Target, a phasin family protein from Bradyrhizobium: MKNQMVEVPRDVRELVAKTIDQTEKAFSFFFQQASLALPPSGDLALSFAEQNVATALEYARKLTAAHDMQEVVALQGDFLRKQIEHASKFMREFTPKP

Starting antibody Fv, with VH and VL each numbered sequentially: VH: QVQLQQSGPRLVRPSQTLSLTCAISGDSVSNNFARWSWIRQSPSRGLEWLGRTGKKYFRPNEYAVSVKSRITVNPDTSRNQFTLQLNSVTPEDTALYYCARFKHKLLGSYFDYWGQGTLVTVSS VL: QSALTQPASVSGSPGQSITISCTGTSSDVGGNNGVTWYQQHPDKAPKVLLYYVNIRISGVSSRFSGSKSGNTASLTISGLQAEDQADYHCSSITRSRTVVFGGGTKLTVL

This is the structural model for those sequences.
């Protein structure tokens, strides 16, 4: 995707940011509709899906503002760490603690 | 372990705003698998759920119909706490106020950790 | 007035079994959201015992059990002990995602 983030034109950065904003609005509408269609027992799964989408969108926004490859690598590492953390917390909700 | 520590005034005059704070340790107010709630208890009405924090994308803050016009619940991620503001109080708002974690589990949700309680009296 | 109806009090002797009822509507107790039971000792916050009708919280004695038929849920405490003397509250989540509680039941042992 953005293997050369340094010197990306401002017009392109702004277009990508607007695309991310539109994507976020679409997911917001989707989650609101899904929450109306599902019983409250589905809140755990919806919360996990919402968290993953929010993290991915935050990551995409940070990538559009990255200035060099060192920053991109750091952002990718942070994203992976968050994904592992989210999955671990979600799995704990399925299994009782000893 | 999760602990909820309440603070705020115990005496409030009629027509003023009741403000309480609930500090969280052992968890984050941003925990996606929980919502943070206020519940009050009085001899005449028993336990009464007041409201809870929402989610950015799909669930706004949710409030009991009886207080919806007067209540605000606010998370504060920087201090890892959440607050209750109840406007225009009357003596009918005199109660023991609890904060609680509304924990989401596979088959349902329940209040698993509660604060110590704050007895609030509304009188002149 | 509480949204869910519980008896004001029940009593029993040590070793006996007692049952506390909680009656609501098809939009709460009778729905698919389950019922949660809380125990509250004097001057203490409520503590959850069961959720989703009959699932015990870790560390809760197997003497506590739950059931539901139609719009009425029941908490049964077998082998009644002195420490079971407390207030008991039922709770449900309505179709509109609000939380409702019963009026509470004072359990007296002996």
């Amino acid at each position: 995707m953005k293997n050369q983030m340094v010197e990306v034109p401002r017009d392109v950065r702004e277009l990508v940011a607007k695309t991310i904003d539109q994507t976020e609005k679409a997911f917001s509408f989707f989650f609101q509709q899904a929450s109306l269609a599902l019983p409250p027992s589905g809140d755990l799964a919806l919360s996990f899906a919402e968290q993953n989408v929010a993290t991915a969108l935050e990551y995409a926004r940070k990538l559009t503002a990255a200035h060099d490859m060192q920053e991109v690598v750091a952002l990718q590492g942070d994203f992976l760490r968050k994904q592992i953390e989210h999955a671990s917390k979600f799995m704990r909700e399925f299994t009782p603690k000893p | 372990q999760v602990q909820l520590q309440q603070s705020g005034p115990r005496l409030v005059r009629p027509s003023q705003t009741l403000s309480l704070t609930c500090a969280i340790s052992g968890d984050s107010v941003s925990n996606n698998f929980a919502r943070w709630s206020w519940i009050r208890q009085s001899p005449s009405r028993g336990l009464e759920w007041l409201g809870r924090t929402g989610k950015k994308y799909f669930r706004p803050n949710e409030y009991a119909v009886s207080v919806k016009s007067r209540i605000t619940v606010n998370p504060d991620t920087s201090r890892n706490q959440f607050t209750l503001q109840l406007n225009s109080v009357t003596p009918e708002d005199t109660a023991l106020y609890y904060c609680a974690r509304f924990k989401h589990k596979l088959l349902g949700s329940y209040f698993d950790y509660w604060g110590q309680g704050t007895l609030v009296t509304v009188s002149s | 007035q509480s949204a869910l109806t519980q008896p004001a009090s029940v009593s029993g002797s040590p070793g006996q079994s007692i049952t506390i009822s909680c009656t609501g509507t098809s939009s709460d107790v009778g729905g698919n959201n389950g019922v949660t039971w809380y125990q509250q000792h004097p001057d203490k916050a409520p503590k959850v015992l069961l959720y989703y009708v009959n699932i015990r919280i870790s560390g809760v004695s197997s003497r506590f059990s739950g059931s539901k038929s139609g719009n009425t849920a029941s908490l049964t405490i077998s082998g009644l002990q002195a420490e079971d003397q407390a207030d008991y509250h039922c709770s449900s989540i309505t179709r509109s995602r609000t939380v409702v509680f019963g009026g509470g039941t004072k359990l007296t042992v002996l």

All structures and binding effects here were computed, and experiments would be needed to confirm them.

## Candidate 1: VH F33W/F58Q/R59Y

Predicted binding after VH F33W/F58Q/R59Y was greatly reduced from that of the starting design. VH Phe33 had rested against target Leu44, Ser47, Phe48, Lys89, Phe90 and Glu93, and VH Phe58 against target Phe31 and Glu50. VH Arg59 had formed a salt bridge with target Asp43 and a hydrogen bond with Ser47. The candidate could not be placed reliably, so added bulk, a lost ring and a lost charge all remained possible causes.

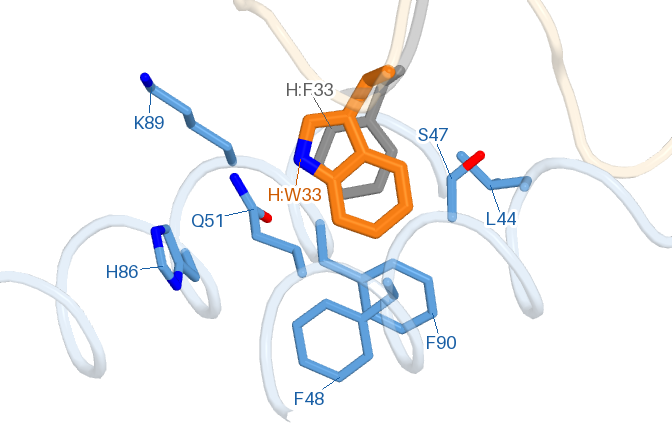
VH F33W overlaid on the earlier pose near target Leu44, Phe48 and Phe90, with the old side chain gray, the new one orange and target residues blue. Each close-up shows one of several predicted models, with close polar atoms joined by dashes; a bond that most other predictions lack is treated as absent in the text.

## Candidate 2: VL R97Y

The sequence containing VL R97Y was predicted to bind more loosely than the starting design. In CDR-L3, Arg97 had hydrogen-bonded to the target backbone at Ser35, Leu38 and Pro39 while pairing with Asp43. No dependable pose emerged with tyrosine, which lacks both the charge and the multiple hydrogen-bond donors that this site probably needed.

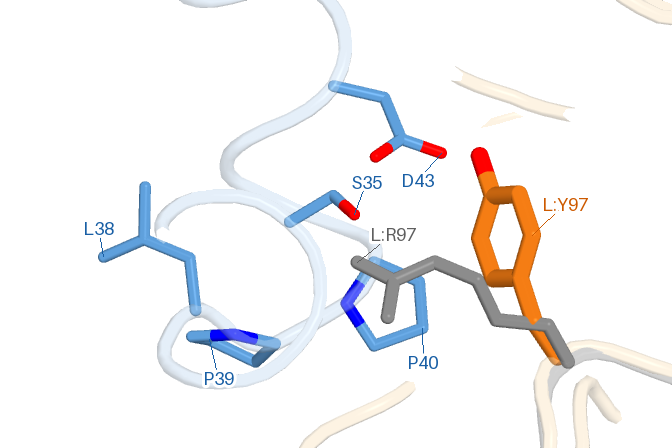
VL R97Y overlaid on the earlier pose beside target Ser35, Leu38, Pro39 and Asp43.

## Candidate 3: VH L106P

Relative to the starting design, VH L106P made the modelled interaction stronger and became the running best. Leucine at this CDR-H3 position had contacted only target Phe94, whereas proline also met Leu44 and Glu93. Its compact ring and restricted backbone may have settled the loop more snugly against the target helices.

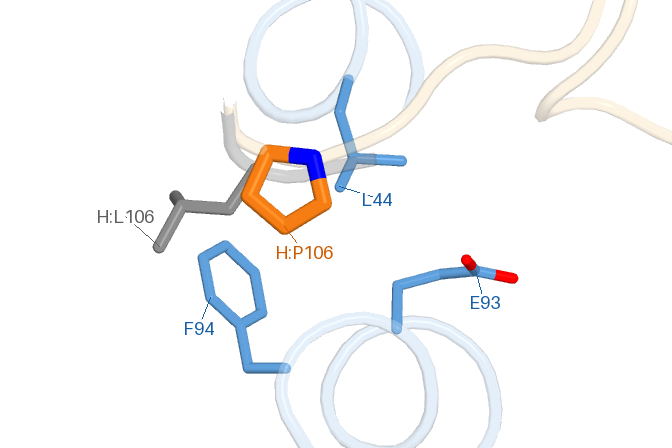
VH L106P with target Leu44, Glu93 and Phe94.

## Candidate 4: VL G31R

Following VL G31R, predicted binding was enhanced, and the mutation was carried forward. Neither residue at this CDR-L1 position kept a lasting contact with the target. Elsewhere, VH Lys55 gained a salt bridge to target Glu50, VH Arg59 lost its bridge to target Asp43, and VL Asn33 left target Pro40. The effect may have been indirect, as these shifts did not clearly explain it.

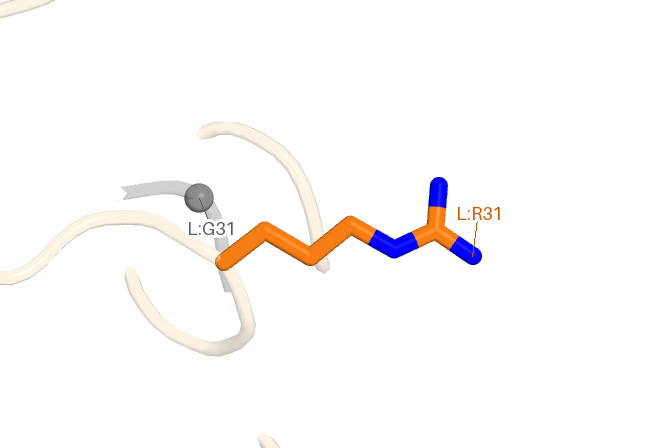
VL G31R, with no target residue near enough to be shown.

## Candidate 5: VL R95L

As far as predicted binding went, VL R95L was detrimental, and it was dropped. Arg95 in CDR-L3 had hydrogen-bonded to the backbone of target Ala37 and lain against Pro39. Leucine only grazed target Leu36, suggesting that a shorter, nonpolar side chain could not replace those contacts in this design.

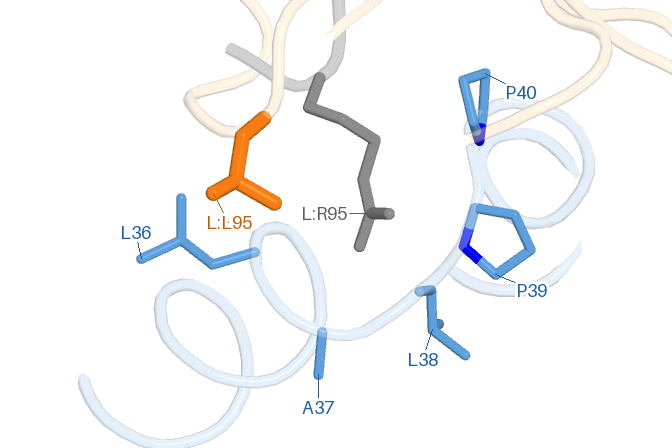
VL R95L beside the target stretch from Leu36 to Pro40.

## Candidate 6: VH P106Q

VH P106Q weakened computed binding, so proline stayed. Glutamine held on to target Phe94 but lost proline's contacts with Leu44 and Glu93. The salt bridge from VH Lys55 to target Glu50 also disappeared. VH Phe33 picked up target Glu93, which apparently did not make up for these losses.

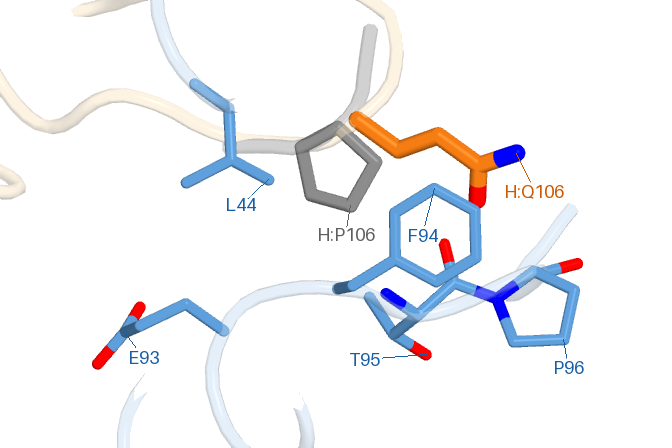
VH P106Q near target Leu44, Glu93, Phe94 and Pro96.

## Candidate 7: VH G108K

Predicted binding after VH G108K fell far below that of the running best. Gly108 in CDR-H3 had only brushed target Ser41, and the lysine candidate gave no trustworthy pose. A long, charged side chain may not have fitted, or the loop may have needed a backbone shape that glycine adopts more easily.

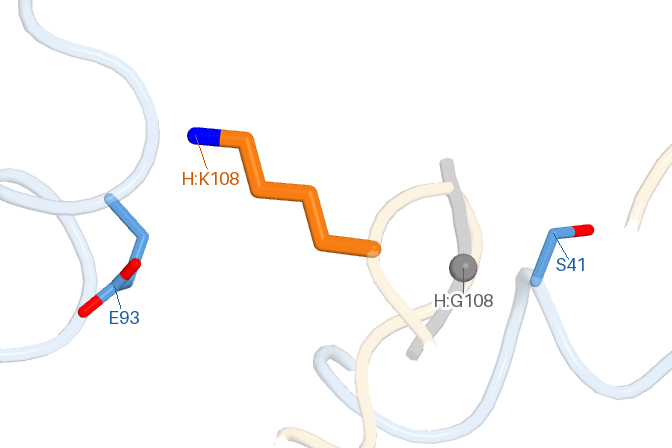
VH G108K overlaid on the earlier pose with target Ser41 and Glu93.

## Candidate 8: VH N32P/K103I/P106E

The sequence containing VH N32P/K103I/P106E was expected to bind more loosely and was set aside. VH Pro32 still met target Gln51 but lacked asparagine's packing and hydrogen bond with Ser47. VH Ile103 only skimmed target Glu93, where lysine had made a salt bridge. VH Glu106 retained target Phe94 but not Leu44 or Glu93. VH Phe33 gained target Glu93, and VH Lys55 lost target Glu50. Each mutation removed an interaction, so none could be blamed alone.

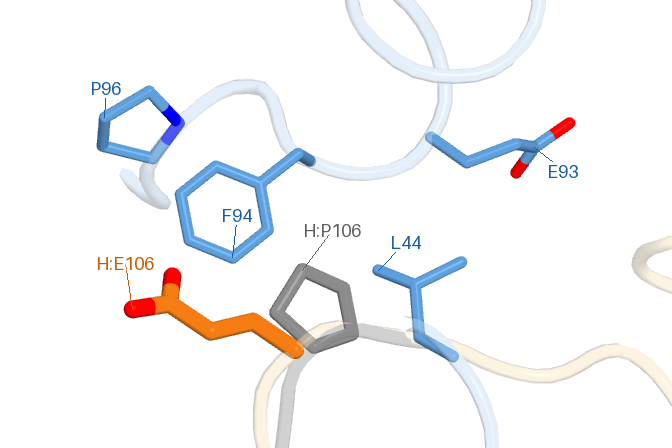
VH P106E with target Leu44, Glu93, Phe94 and Pro96.

## Candidate 9: VH F33Q/Y57H/R59Q

Relative to the running best, VH F33Q/Y57H/R59Q made the predicted interaction much weaker, with no reliable pose. VH Phe33 had covered the target patch around Leu44, Phe48 and Phe90. VH Tyr57 had hydrogen-bonded to target Glu24 and Ser28 and also touched Phe31, Glu50 and Ala54, while VH Arg59 had bonded to the backbone of target Ser35. Placing polar glutamine on a largely hydrophobic patch was a plausible cost, though it was not tested alone.

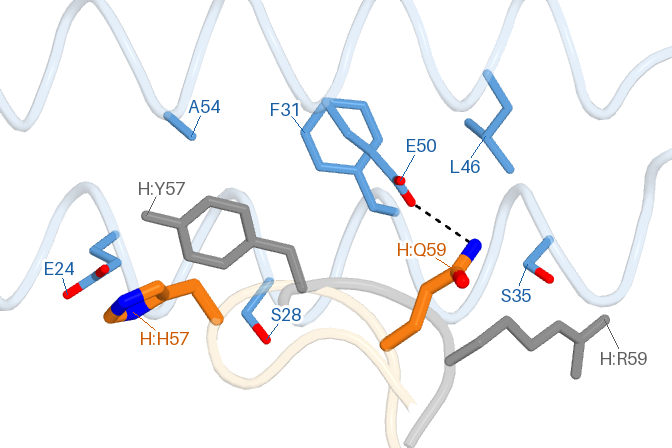
VH Y57H/R59Q with target Glu24, Ser28, Phe31, Ser35 and Glu50.

## Candidate 10: VH P106E

Following VH P106E alone, modelled binding was reduced, and the running best stood. Like glutamine, glutamate reached target Phe94 but gave up Leu44 and Glu93, and the bridge from VH Lys55 to target Glu50 was lost. Repulsion from target Glu93 was possible, but neutral glutamine had also fared worse, making the loss of proline's shape the simpler explanation.

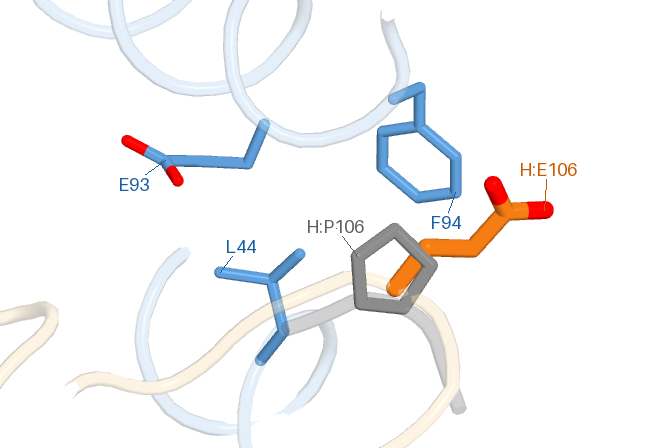
VH P106E beside target Leu44, Glu93 and Phe94.

## Candidate 11: VH Y57P/H104L/P106Q

For predicted binding, VH Y57P/H104L/P106Q was beneficial, and all three mutations entered the running best. VH Pro57 sat against target Glu24 and Ala54 without tyrosine's hydrogen bonds or wider reach, while neighbouring VH Phe58 gained target Glu24. VH Leu104 kept histidine's contact with target Leu44 but not Asp43, and VH Gln106 again met only target Phe94. VH Asn32 lost its bond to the backbone of target Ser47, VH Phe33 traded target Ser47 for Glu93, and VH Lys55 lost target Glu50.

These changes, mostly losses, did not explain the improvement. Since P106Q alone had been unfavorable, the gain probably came from Y57P, H104L or the combination. Proline may have reshaped CDR-H2, and leucine may have better matched nonpolar target Leu44.

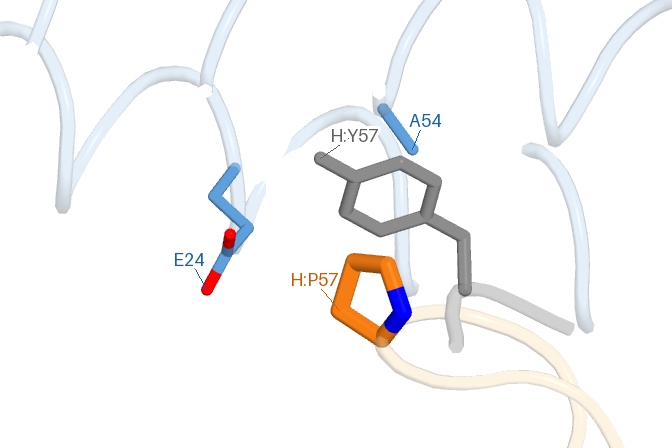
VH Y57P near target Glu24 and Ala54, with the old binder overlaid on the new pose.

## Candidate 12: VL I55L

VL I55L left computed binding about the same and was not kept. Neither isoleucine nor leucine at this CDR-L2 position engaged the target consistently, so exchanging such similar side chains presumably changed little.

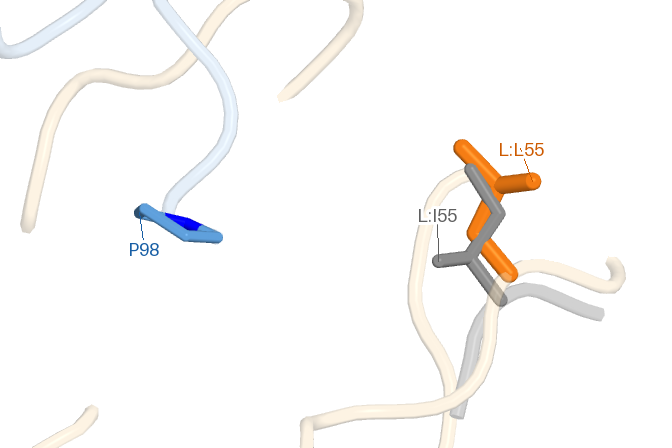
VL I55L with target Pro98.

## Candidate 13: VL R95I

Predicted binding after VL R95I was essentially unchanged, and arginine stayed. In the running best, VL Arg95 hydrogen-bonded to the backbone of target Leu36, whereas isoleucine made no persistent contact. However, VH Asn32 and Phe33 recovered their lost interactions with target Ser47, and VL Asn32 met target Pro40. This compensation, or a smaller role for arginine than in candidate 5, could explain the difference from R95L.

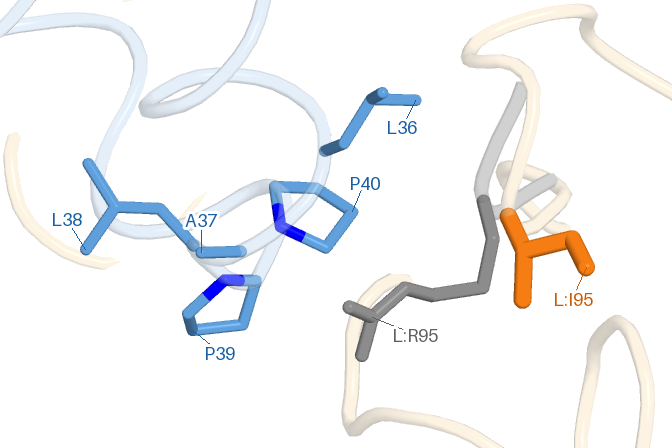
VL R95I beside the target stretch from Leu36 to Pro40.

## Candidate 14: VH N32G/K56S/L107R

The sequence containing VH N32G/K56S/L107R was predicted to bind about as tightly as the running best and was not adopted. VH Gly32 kept the main-chain hydrogen bond to target Ser47 and replaced asparagine's packing against Gln51 with another such bond. VH position 56 made no stable target contact before or after, and VH position 107 only grazed target Ser41 either way. VH Phe33 regained target Ser47. The replaced side chains appeared dispensable, at least together.

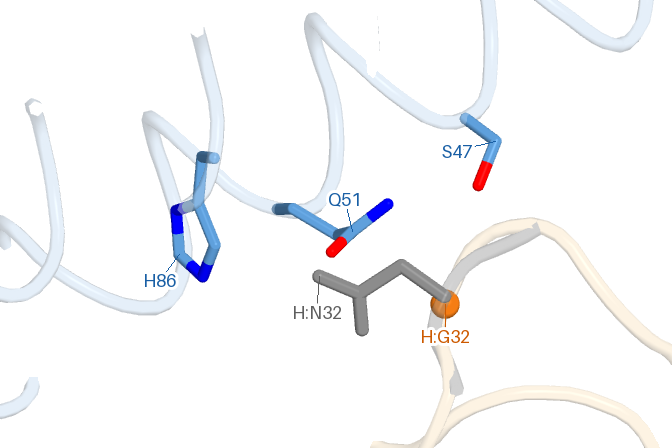
VH N32G with target Ser47, Gln51 and His86.

## Candidate 15: VH R35S

Relative to the running best, VH R35S made the modelled interaction weaker and was discarded. Arg35 in CDR-H1 had hydrogen-bonded to target Ser47, which serine was probably too short to reach. VH Arg59 also lost its hydrogen bond to target Ser35, although VH Phe33 gained contact with target Ser47.

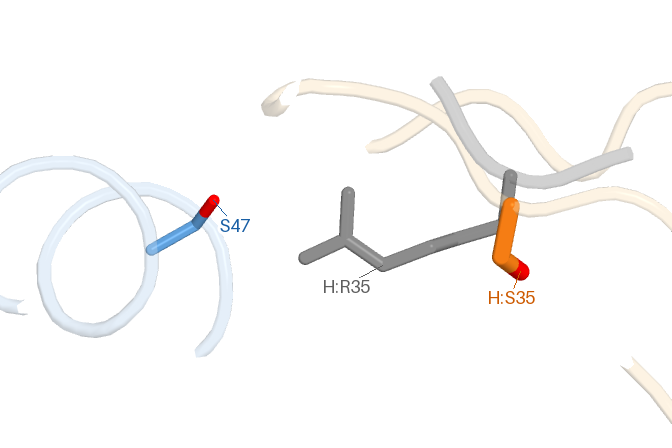
VH R35S with target Ser47.

## What the predictions favored

Candidate 11 ranked best overall, with predicted binding far better than the start: VH: QVQLQQSGPRLVRPSQTLSLTCAISGDSVSNNFARWSWIRQSPSRGLEWLGRTGKKPFRPNEYAVSVKSRITVNPDTSRNQFTLQLNSVTPEDTALYYCARFKLKQLGSYFDYWGQGTLVTVSS VL: QSALTQPASVSGSPGQSITISCTGTSSDVGRNNGVTWYQQHPDKAPKVLLYYVNIRISGVSSRFSGSKSGNTASLTISGLQAEDQADYHCSSITRSRTVVFGGGTKLTVL

It differed from the starting design by VH Y57P/H104L/L106Q and VL G31R.

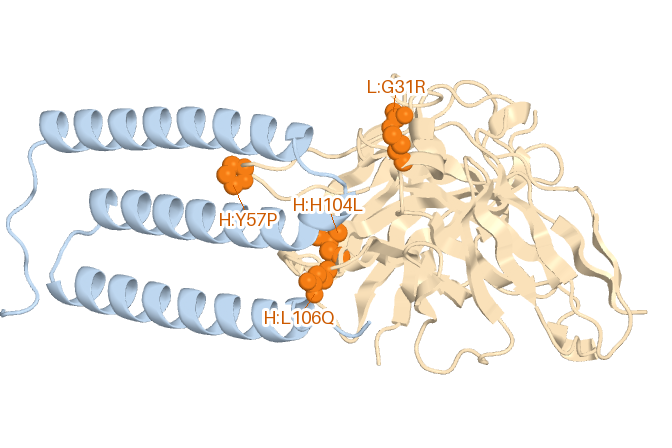
The whole final complex, with the target pale blue, the binder pale orange and side chains that differ from the start as orange spheres.

The predictions favored nonpolar cover for the target helices. VH Phe33 occupied the target patch of Leu44, Phe48 and Phe90, with VH Leu104 also on Leu44. VH Phe58 covered target Phe27, Phe31, Val53 and Ala54, flanked by VH Pro57. At VH 106, proline beat leucine, glutamine and glutamate in single comparisons, although the best combination carried glutamine.

Long, basic side chains suited the target's acidic and polar groups. VH Lys103 and Lys105 paired with target Glu93, VH Arg59 with target Glu50, and VH Arg35 hydrogen-bonded to target Ser47. VL Arg97 held both target Asp43 and the backbone around Leu38. Arginine was also favored at VL 31, despite having no steady contact.

The predictions argued against tyrosine at VL 97, serine at VH 35 and especially lysine in place of VH Gly108. Both combinations that replaced VH Phe33 and Arg59 also fared very poorly. Removing VL Arg95 was costly in one setting and neutral in another, so keeping it was the safer choice.